# Fitting an antibody to a helical site of mixed polarity

A surface that mixes greasy side chains with charges of both signs poses a chemical problem. A binder has to cover the nonpolar parts while leaving each polar group a partner or access to water. The target here, a stress responsive protein from Bacillota, offered such a surface on its helices and neighbouring loops, and the binder was an antibody Fv.

Target sequence: MIRHVVCFRFKESEKSALGAAKELLLSMDGKVPSAKKIAVHLDELKSARSFDLMLEVWLEDFAALEEYQRDAYHAGTVKPFMHEKGETSVSMDFTE

Starting design: VH: EVQLVESGGGVVQPGGSLRLSCVASGFTFRNDIINWVRQAPGKGLEWVAFVLLPINLKYYAESVRGRFTISRDDSKNTVFLQMDSLRPEDTAIYYCAKLEFFYRKSRSSAALLHWGQGTLVTVSS VL: QSALTQPASVSGSPGQSITISCTGTSSDIGYGYFVSWYRQHPGEAPKAIIFDDKKRPSGISNRFSGSKFGNTASLTISGLQAEDEADYYCAAYSGKAAQLFGGGTKVTVL

The predicted pose of the binder on its target:
Amino acid sequence: MIRHVVCFRFKESEKSALGAAKELLLSMDGKVPSAKKIAVHLDELKSARSFDLMLEVWLEDFAALEEYQRDAYHAGTVKPFMHEKGETSVSMDFTE
Amino acid sequence: EVQLVESGGGVVQPGGSLRLSCVASGFTFRNDIINWVRQAPGKGLEWVAFVLLPINLKYYAESVRGRFTISRDDSKNTVFLQMDSLRPEDTAIYYCAKLEFFYRKSRSSAALLHWGQGTLVTVSS
Amino acid sequence: QSALTQPASVSGSPGQSITISCTGTSSDIGYGYFVSWYRQHPGEAPKAIIFDDKKRPSGISNRFSGSKFGNTASLTISGLQAEDEADYYCAAYSGKAAQLFGGGTKVTVL
């Protein structure tokens, strides 16, 4: 099983949307079949190098990650929201 | 059965406003995407906006951003499209349509399976 | 916004097969997003006839079939009938919200 991890920093003007972002990302559970488990956490420390939100997605393998990227709900609804609100993001993908 | 009924179309002058309604029946909003799609006379289909319900996340085409606002009344199972600063190029039949998701082993697909009959909006001097 | 490219019109005789193309880019159809097709008879709302590239909703004749290769999706109507005379639209995601529609194809049955 692999873990897809993305940390998002939102535009300063969009930080009020972090709660909605968490709700939206969690809504992928049961709507995005490749996502076996989803976890979302908001940063509490708020240091100079902190990001605002961390997404974790558990996927069977890297082929499942490709299916996740092409999923209609993820691609058409979730990803556009995160791209509109986000200033930057970083990711890690690894086998556990 | 899922049904959608649009209303509120009419004739309005440039710069005017209209409010369209889409009344849904046969389902309750539980993570549903309701779209507005328009068709100018003799032209093709153009996506206008959608809302993800009940979360109330709204998306707009660039051509209408800042002028159109989508809203809802959950007690009436109704989605609204408020159209302000209307222009002649906004003249079209406006359809309300519900996106349906279809699930495979590893991903979903989607299509607009449920359409209303449309309501005509005419913007002319 | 960019439209998927469809021929303006396609015609055929009753009983023939016709194919309607829908060409996009590597960012939409070529990326692998699913394609849907809609039929619109004059004065009526659009009706979905293909989803998930090649699947038919309940009540849609098996004379309608879909395929996809590279940047192009195709709708084939076999055994062409007078009732098939309509406008046909493809749609696909493009990495932005909502689906991108093609410009439409008028099908004429001769």

All structures and binding outcomes below were computed, and none was measured. H: and L: mark heavy- and light-chain residues, numbered sequentially along each chain rather than by an antibody scheme, and residues without a prefix belong to the target.

At the start, CDR-H2 lay against Glu23, Leu24, Tyr73 and Phe81. CDR-H3 ran from Lys31–Ser34 to Glu67–Tyr73, and the light chain covered the stretch from Arg70 to Pro80. Each mutant was made from, and compared with, the best design so far, called the reference.

## L:Ala98Pro

Given L:Ala98Pro, the model expected essentially unaltered binding. In CDR-L3, both alanine and proline only grazed Gly76. Nearby L:Tyr93 gained packing on Ala75 and Pro80 and a hydrogen bond to the Ala75 backbone, but these brought no net benefit, and the reference stayed.

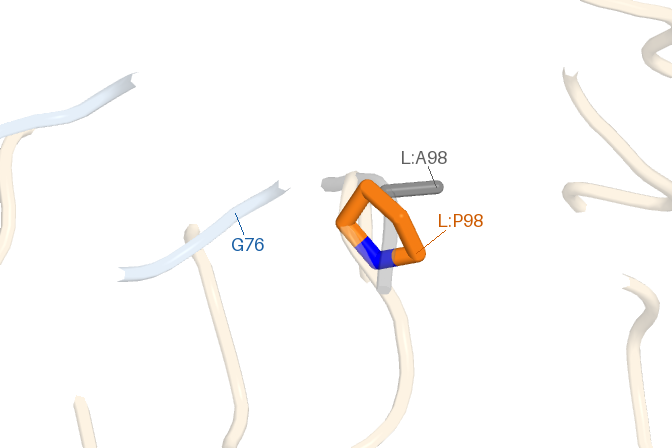
L:Ala98Pro near Gly76, with the old side chain in gray, the new one in orange and target residues in blue. Here and below, any dashes link polar atoms that lie close in one sampled model; the text counts only contacts that most of the models share.

## L:Gly95Asp

L:Gly95Asp came out about level with the reference in predicted binding and was not kept. The CDR-L3 glycine had brushed Pro80, while the aspartate made no lasting contact with the target. Its charge probably remained in water, where it would neither help nor cost much.

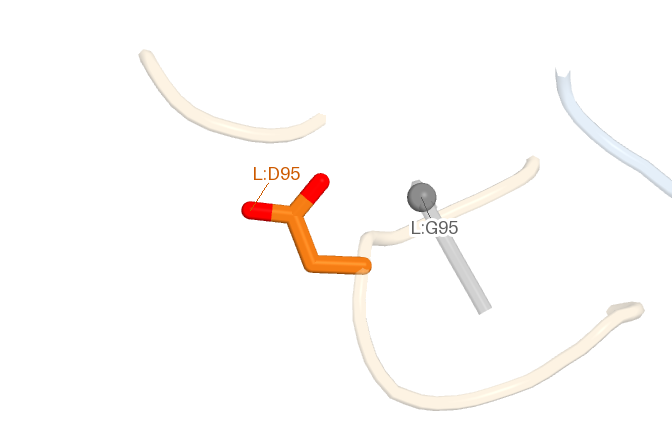
L:Gly95Asp, with no target residue close enough to be drawn.

## H:Ser109Arg + L:Tyr31Phe

With H:Ser109Arg + L:Tyr31Phe, the modelled interaction was undermined. Arginine in CDR-H3 only skimmed Ala72, as serine had. Phenylalanine in CDR-L1 preserved the tyrosine's packing and backbone hydrogen bond with Arg70, and added packing on Gln69. These contacts did not explain the loss, and neither swap could be blamed alone. Both were dropped.

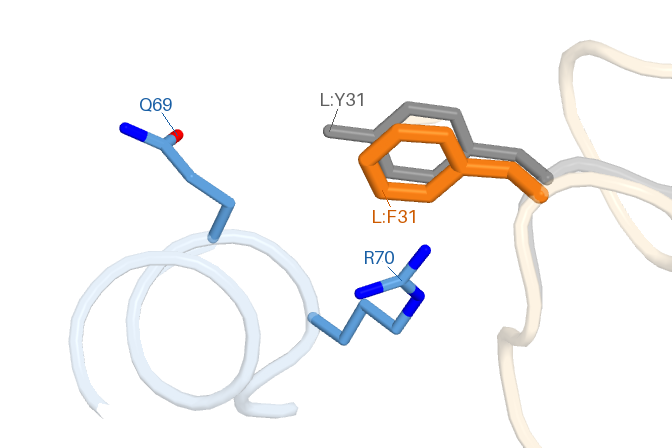
L:Tyr31Phe beside Gln69 and Arg70.

## L:Tyr33Phe

Introduced into the reference, L:Tyr33Phe produced no net change in predicted binding. Both rings packed on Arg70 and Ala75, so the hydroxyl of this CDR-L1 residue appeared dispensable in this setting. Tyrosine was retained.

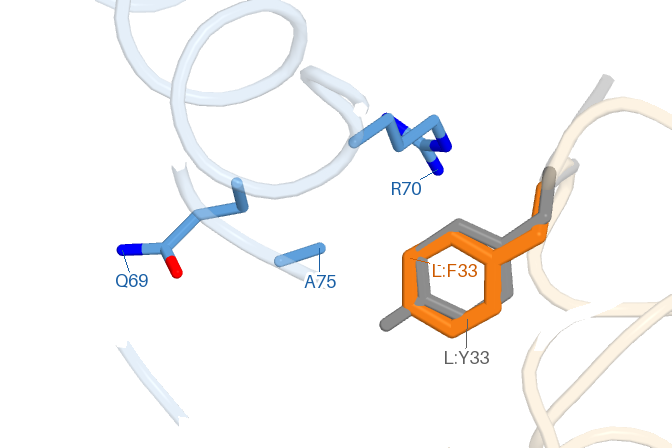
L:Tyr33Phe with Gln69, Arg70 and Ala75.

## H:Leu52Phe

Following H:Leu52Phe, the binder was predicted to bind more weakly, and the swap was discarded. The CDR-H2 leucine had packed on Tyr73, and phenylalanine reached Leu24 as well. H:Ile55 also gained Leu24 and H:Tyr59 hydrogen-bonded to the Phe81 backbone, but H:Asn31 lost its packing on Lys31. The larger ring may have shifted the heavy chain into a poorer overall fit despite the added contacts.

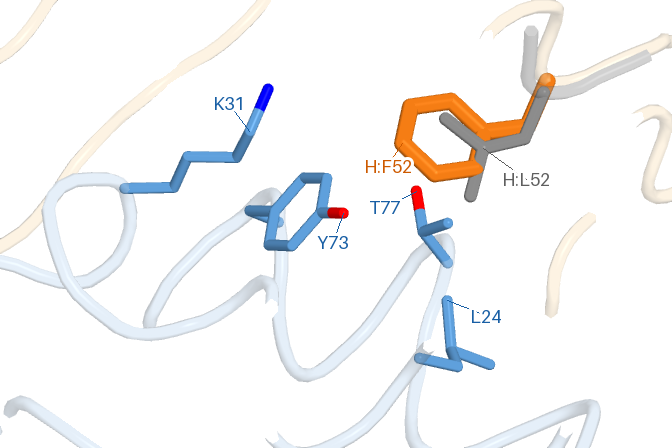
H:Leu52Phe among Leu24, Lys31, Tyr73 and Thr77.

## H:Ser108Glu

For the H:Ser108Glu mutant, computed binding was far worse, and it was rejected. This CDR-H3 serine had hydrogen-bonded to Asp71 through both side chain and backbone, and its backbone had paired with that of Ala72. With glutamate, the model could not place the binder reliably. A longer, negative side chain next to Asp71 would plausibly bring both crowding and repulsion.

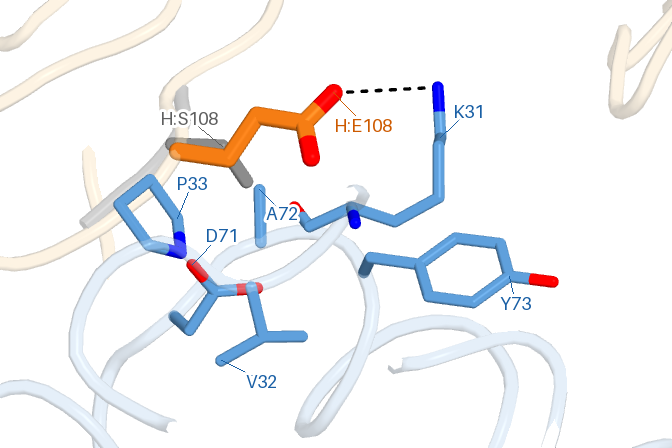
H:Ser108Glu near Pro33, Asp71, Ala72 and Tyr73.

## H:Phe101Ile

Given H:Phe101Ile, the model expected diminished binding. The CDR-H3 phenylalanine had covered Ala72 and Tyr73, whereas isoleucine reached only Tyr73. New packing of framework H:Arg65 on Glu84 did not compensate. A broad ring seemed to suit this patch better than a shorter, branched group, and phenylalanine stayed.

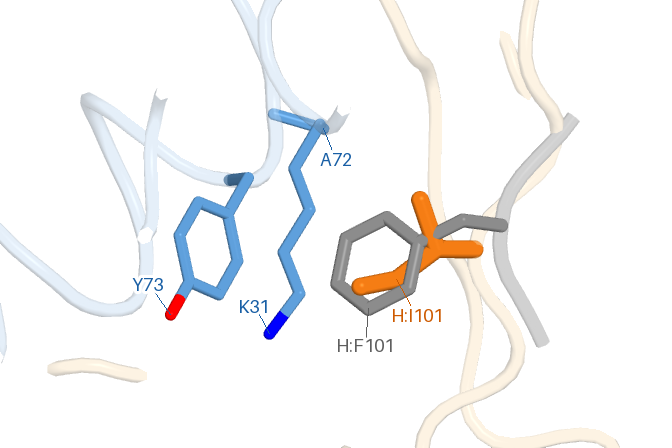
H:Phe101Ile with Lys31, Ala72 and Tyr73.

## H:Ile55Asp

H:Ile55Asp fell far behind the reference in predicted binding and was set aside. The CDR-H2 isoleucine had packed on Glu23, and the aspartate mutant yielded no trustworthy arrangement of the complex. The swap removed nonpolar surface and brought an acid towards another acid, either of which could have hurt.

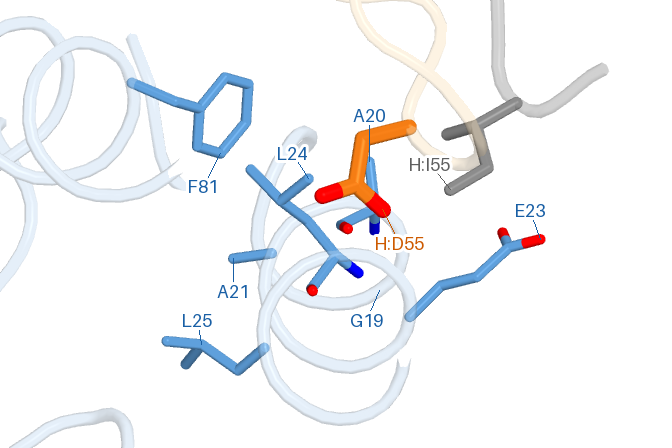
H:Ile55Asp laid onto the earlier design's pose, near Ala20, Glu23, Leu24 and Phe81.

## H:Leu52Asn + H:Ser106Tyr

H:Leu52Asn + H:Ser106Tyr undermined the predicted interaction, and neither swap was kept. Asparagine gave up the leucine's packing on Tyr73 and only brushed Thr77. In CDR-H3, tyrosine retained the backbone pairing with Ser34 and packing on Glu67, but lost the serine's other hydrogen bonds to those residues. Elsewhere, H:Ile55 gained Leu24 and H:Asn31 lost Lys31. Each swap removed something plausibly useful, so the blame could not be divided.

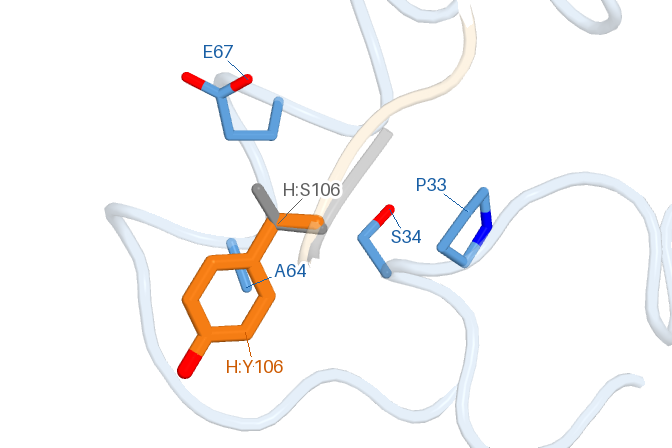
H:Ser106Tyr beside Pro33, Ser34 and Glu67.

## H:Ile55Thr

Placed in the reference, H:Ile55Thr produced a large loss in modelled binding and was discarded. Threonine is branched like isoleucine but shorter and polar, and it held no stable contact where isoleucine had packed on Glu23. Since a neutral replacement also fared badly, charge alone was unlikely to explain the aspartate result. The position seemed to need nonpolar bulk, perhaps against the methylene groups of Glu23.

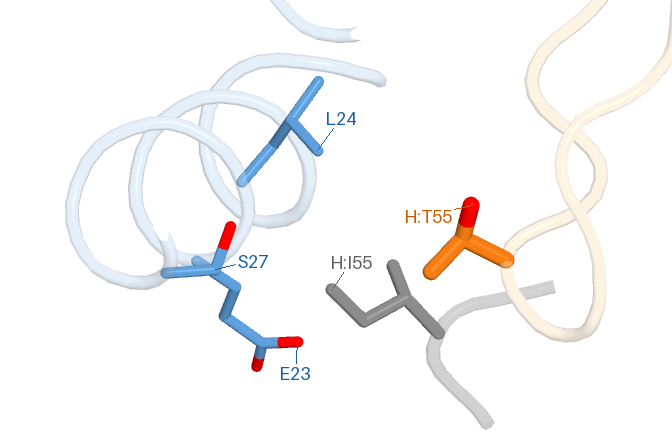
H:Ile55Thr near Glu23, Leu24 and Ser27.

## H:Tyr103Arg + L:Tyr31Ser

Following H:Tyr103Arg + L:Tyr31Ser, the binder was expected to bind more weakly. Arginine in CDR-H3 kept Pro33 and hydrogen-bonded to the Gly30 backbone, but lost the tyrosine's packing on Lys31, which H:Phe101 picked up. Serine in CDR-L1 scarcely reached Arg70, losing both packing and the backbone hydrogen bond. Removing either ring could have been costly, and the reference kept both.

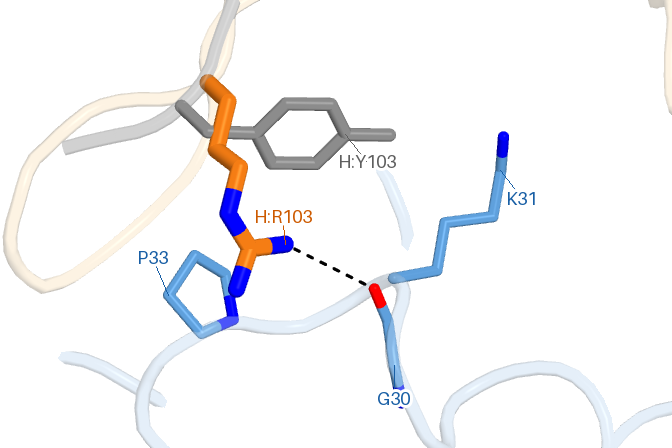
H:Tyr103Arg with Gly30, Lys31 and Pro33.

## H:Ser108Pro

For the H:Ser108Pro mutant, predicted binding was far worse, so serine stayed. No dependable complex emerged. Proline has neither a hydroxyl nor a backbone NH, and it restricts the loop's shape, so it was poorly equipped to reproduce the bonds to Asp71 and Ala72. Together with glutamate, it suggested a need for a small hydrogen-bond donor here.

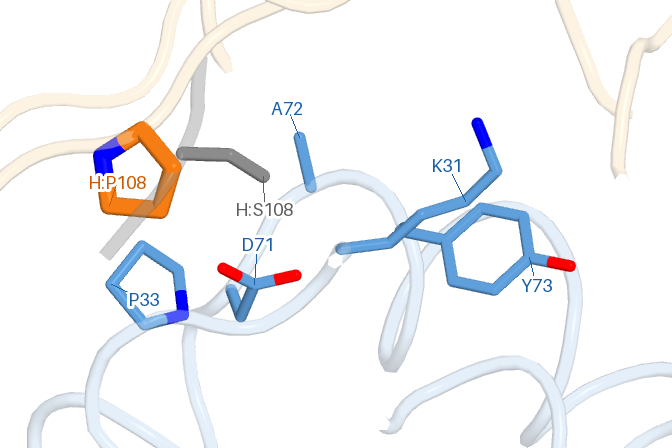
H:Ser108Pro near Pro33, Asp71, Ala72 and Tyr73.

## H:Arg107Tyr

Given H:Arg107Tyr, the model expected improved binding, and this mutant became the reference. The CDR-H3 arginine had packed on Glu67 and Asp71 and formed a salt bridge with Glu67, but it also sat close to the positive Arg70. Tyrosine simply packed on Glu67. Elsewhere, H:Arg65 gained Glu84 and L:Tyr93 gained Ala75, while H:Ser106 lost its packing on Glu67. Relieving the repulsion may have been worth more than the salt bridge, a reminder to consider all of a charge's neighbours.

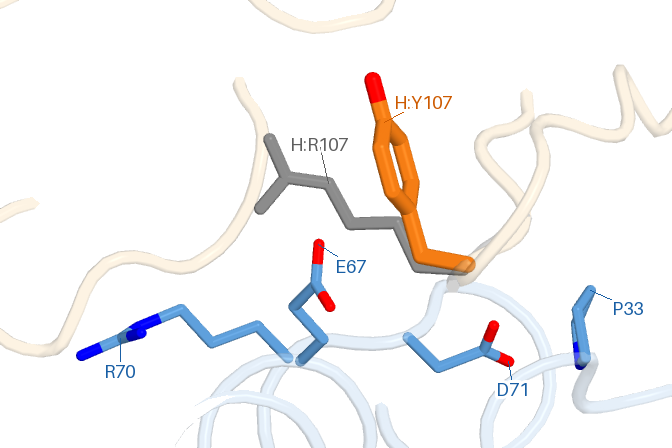
H:Arg107Tyr among Pro33, Glu67, Arg70 and Asp71.

## L:Tyr33Gln

L:Tyr33Gln was a large step back from the reference in computed binding and was dropped. Tyrosine had packed on Arg70 and Ala75 and, in this reference, hydrogen-bonded to Lys79. Glutamine sustained none of this. H:Ser106 also traded its hydrogen bond to Glu67 for packing, and L:Lys96 left His83. Because phenylalanine had been tolerated earlier, the ring was probably the essential part.

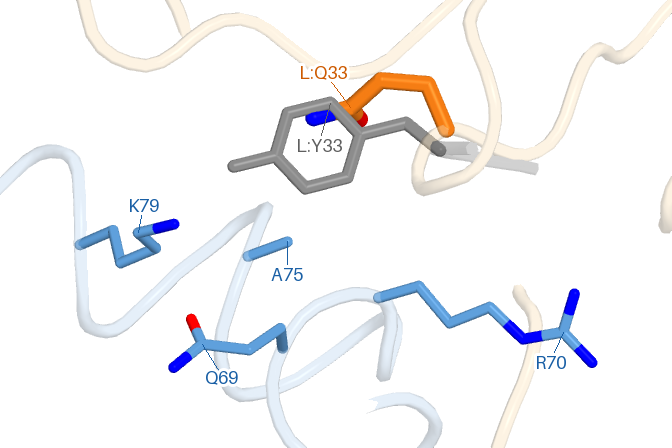
L:Tyr33Gln with Gln69, Arg70, Ala75 and Lys79.

## L:Tyr93Pro + L:Ala97Asn

With L:Tyr93Pro + L:Ala97Asn, the modelled interaction was reinforced, and both CDR-L3 swaps entered the reference. Proline kept the tyrosine's packing on Ala75 and Gly76 but not on Ala72. Asparagine only grazed Pro80, as alanine had in the preceding reference. H:Tyr107 lost its packing on Glu67, and L:Lys96 lost His83, so the contacts did not account for the gain. Proline might have steadied the loop, but neither swap was tested alone.

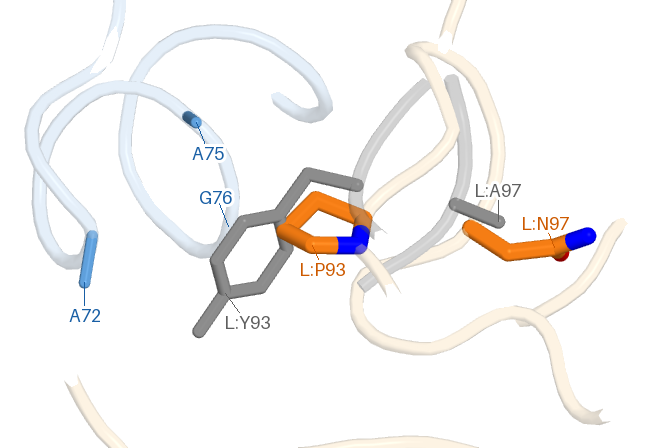
L:Tyr93Pro + L:Ala97Asn, with Ala72, Ala75 and Gly76.

## L:Ala98Pro with L:Pro93 and L:Asn97 present

Introduced into this reference, L:Ala98Pro produced a gain in predicted binding and was carried forward. Alanine had only skimmed Gly76, whereas proline now packed on Pro80. L:Lys96 gained packing on His83 and Glu84, although it approached the like-charged Lys11, and H:Asn31 lost a hydrogen bond to Lys31. The same swap had been neutral in the starting design, so its value depended on context, most plausibly the altered CDR-L3.

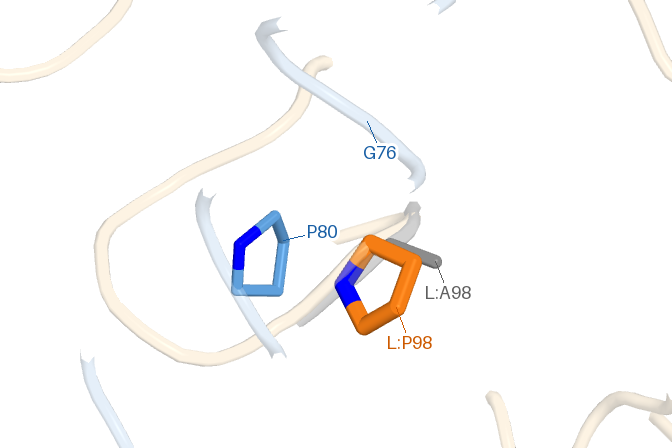
L:Ala98Pro beside Gly76 and Pro80.

## H:Tyr107Ile

Following H:Tyr107Ile, the binder was predicted to bind about as strongly as before, and tyrosine was retained. By this stage the tyrosine made only glancing contact with Pro33, Glu67 and Asp71, while isoleucine packed on Glu67, Arg70 and Asp71. Packing on Lys31 passed from H:Tyr103 to H:Asn31. The tie supported the inference that removing arginine's charge had mattered more than adding a ring.

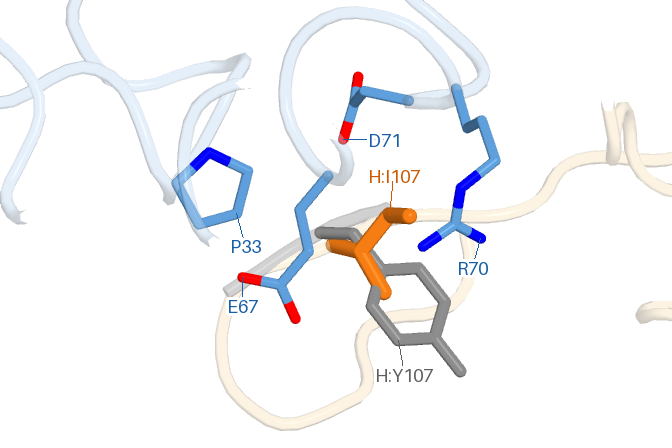
H:Tyr107Ile among Pro33, Glu67, Arg70 and Asp71.

## What the target asked of a binder

The best design carried H:Arg107Tyr + L:Tyr93Pro + L:Ala97Asn + L:Ala98Pro. Its predicted binding was far better than that of the start, and its interface was modelled with confidence.

Final design: VH: EVQLVESGGGVVQPGGSLRLSCVASGFTFRNDIINWVRQAPGKGLEWVAFVLLPINLKYYAESVRGRFTISRDDSKNTVFLQMDSLRPEDTAIYYCAKLEFFYRKSYSSAALLHWGQGTLVTVSS VL: QSALTQPASVSGSPGQSITISCTGTSSDIGYGYFVSWYRQHPGEAPKAIIFDDKKRPSGISNRFSGSKFGNTASLTISGLQAEDEADYYCAAPSGKNPQLFGGGTKVTVL

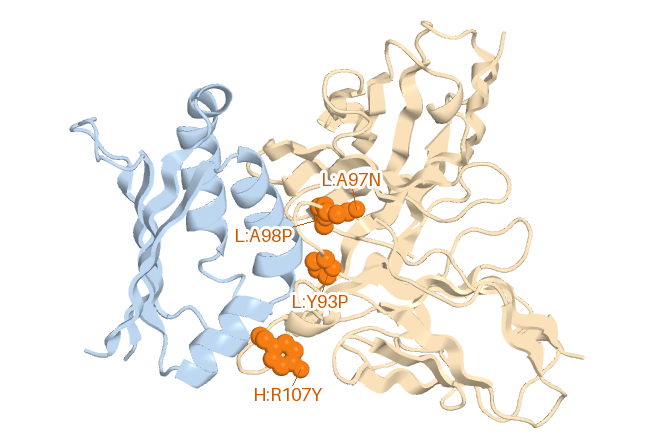
The whole final complex, with the target in pale blue, the binder in pale orange and side chains that differ from the start as orange spheres.

The predictions favored nonpolar cover at the centre of the site. That meant H:Phe101 across Ala72 and Tyr73, the medium-sized H:Leu52 on Tyr73, and H:Ile55 against Glu23 and Leu24. They also favored an aromatic ring at L:33 over Arg70 and Ala75. H:Leu57 and H:Tyr59 covered Phe81, though neither was varied.

Among polar contacts, they favored the small H:Ser108 bonded to Asp71 and Ala72. The case for keeping H:Ser106, H:Tyr103 and L:Tyr31 was weaker, resting on paired swaps. At H:107, an uncharged tyrosine or isoleucine suited the mixed charges of Glu67, Arg70 and Asp71. In CDR-L3, the model preferred L:Pro98 on Pro80 once L:Pro93 and L:Asn97 were present, and in that design L:Lys96 and H:Arg65 formed salt bridges with Glu84.

The predictions argued against short polar residues at H:55, glutamate or proline at H:108, a bulkier ring at H:52, removing the rings at H:101 or L:33, and a positive charge at H:107 beside Arg70.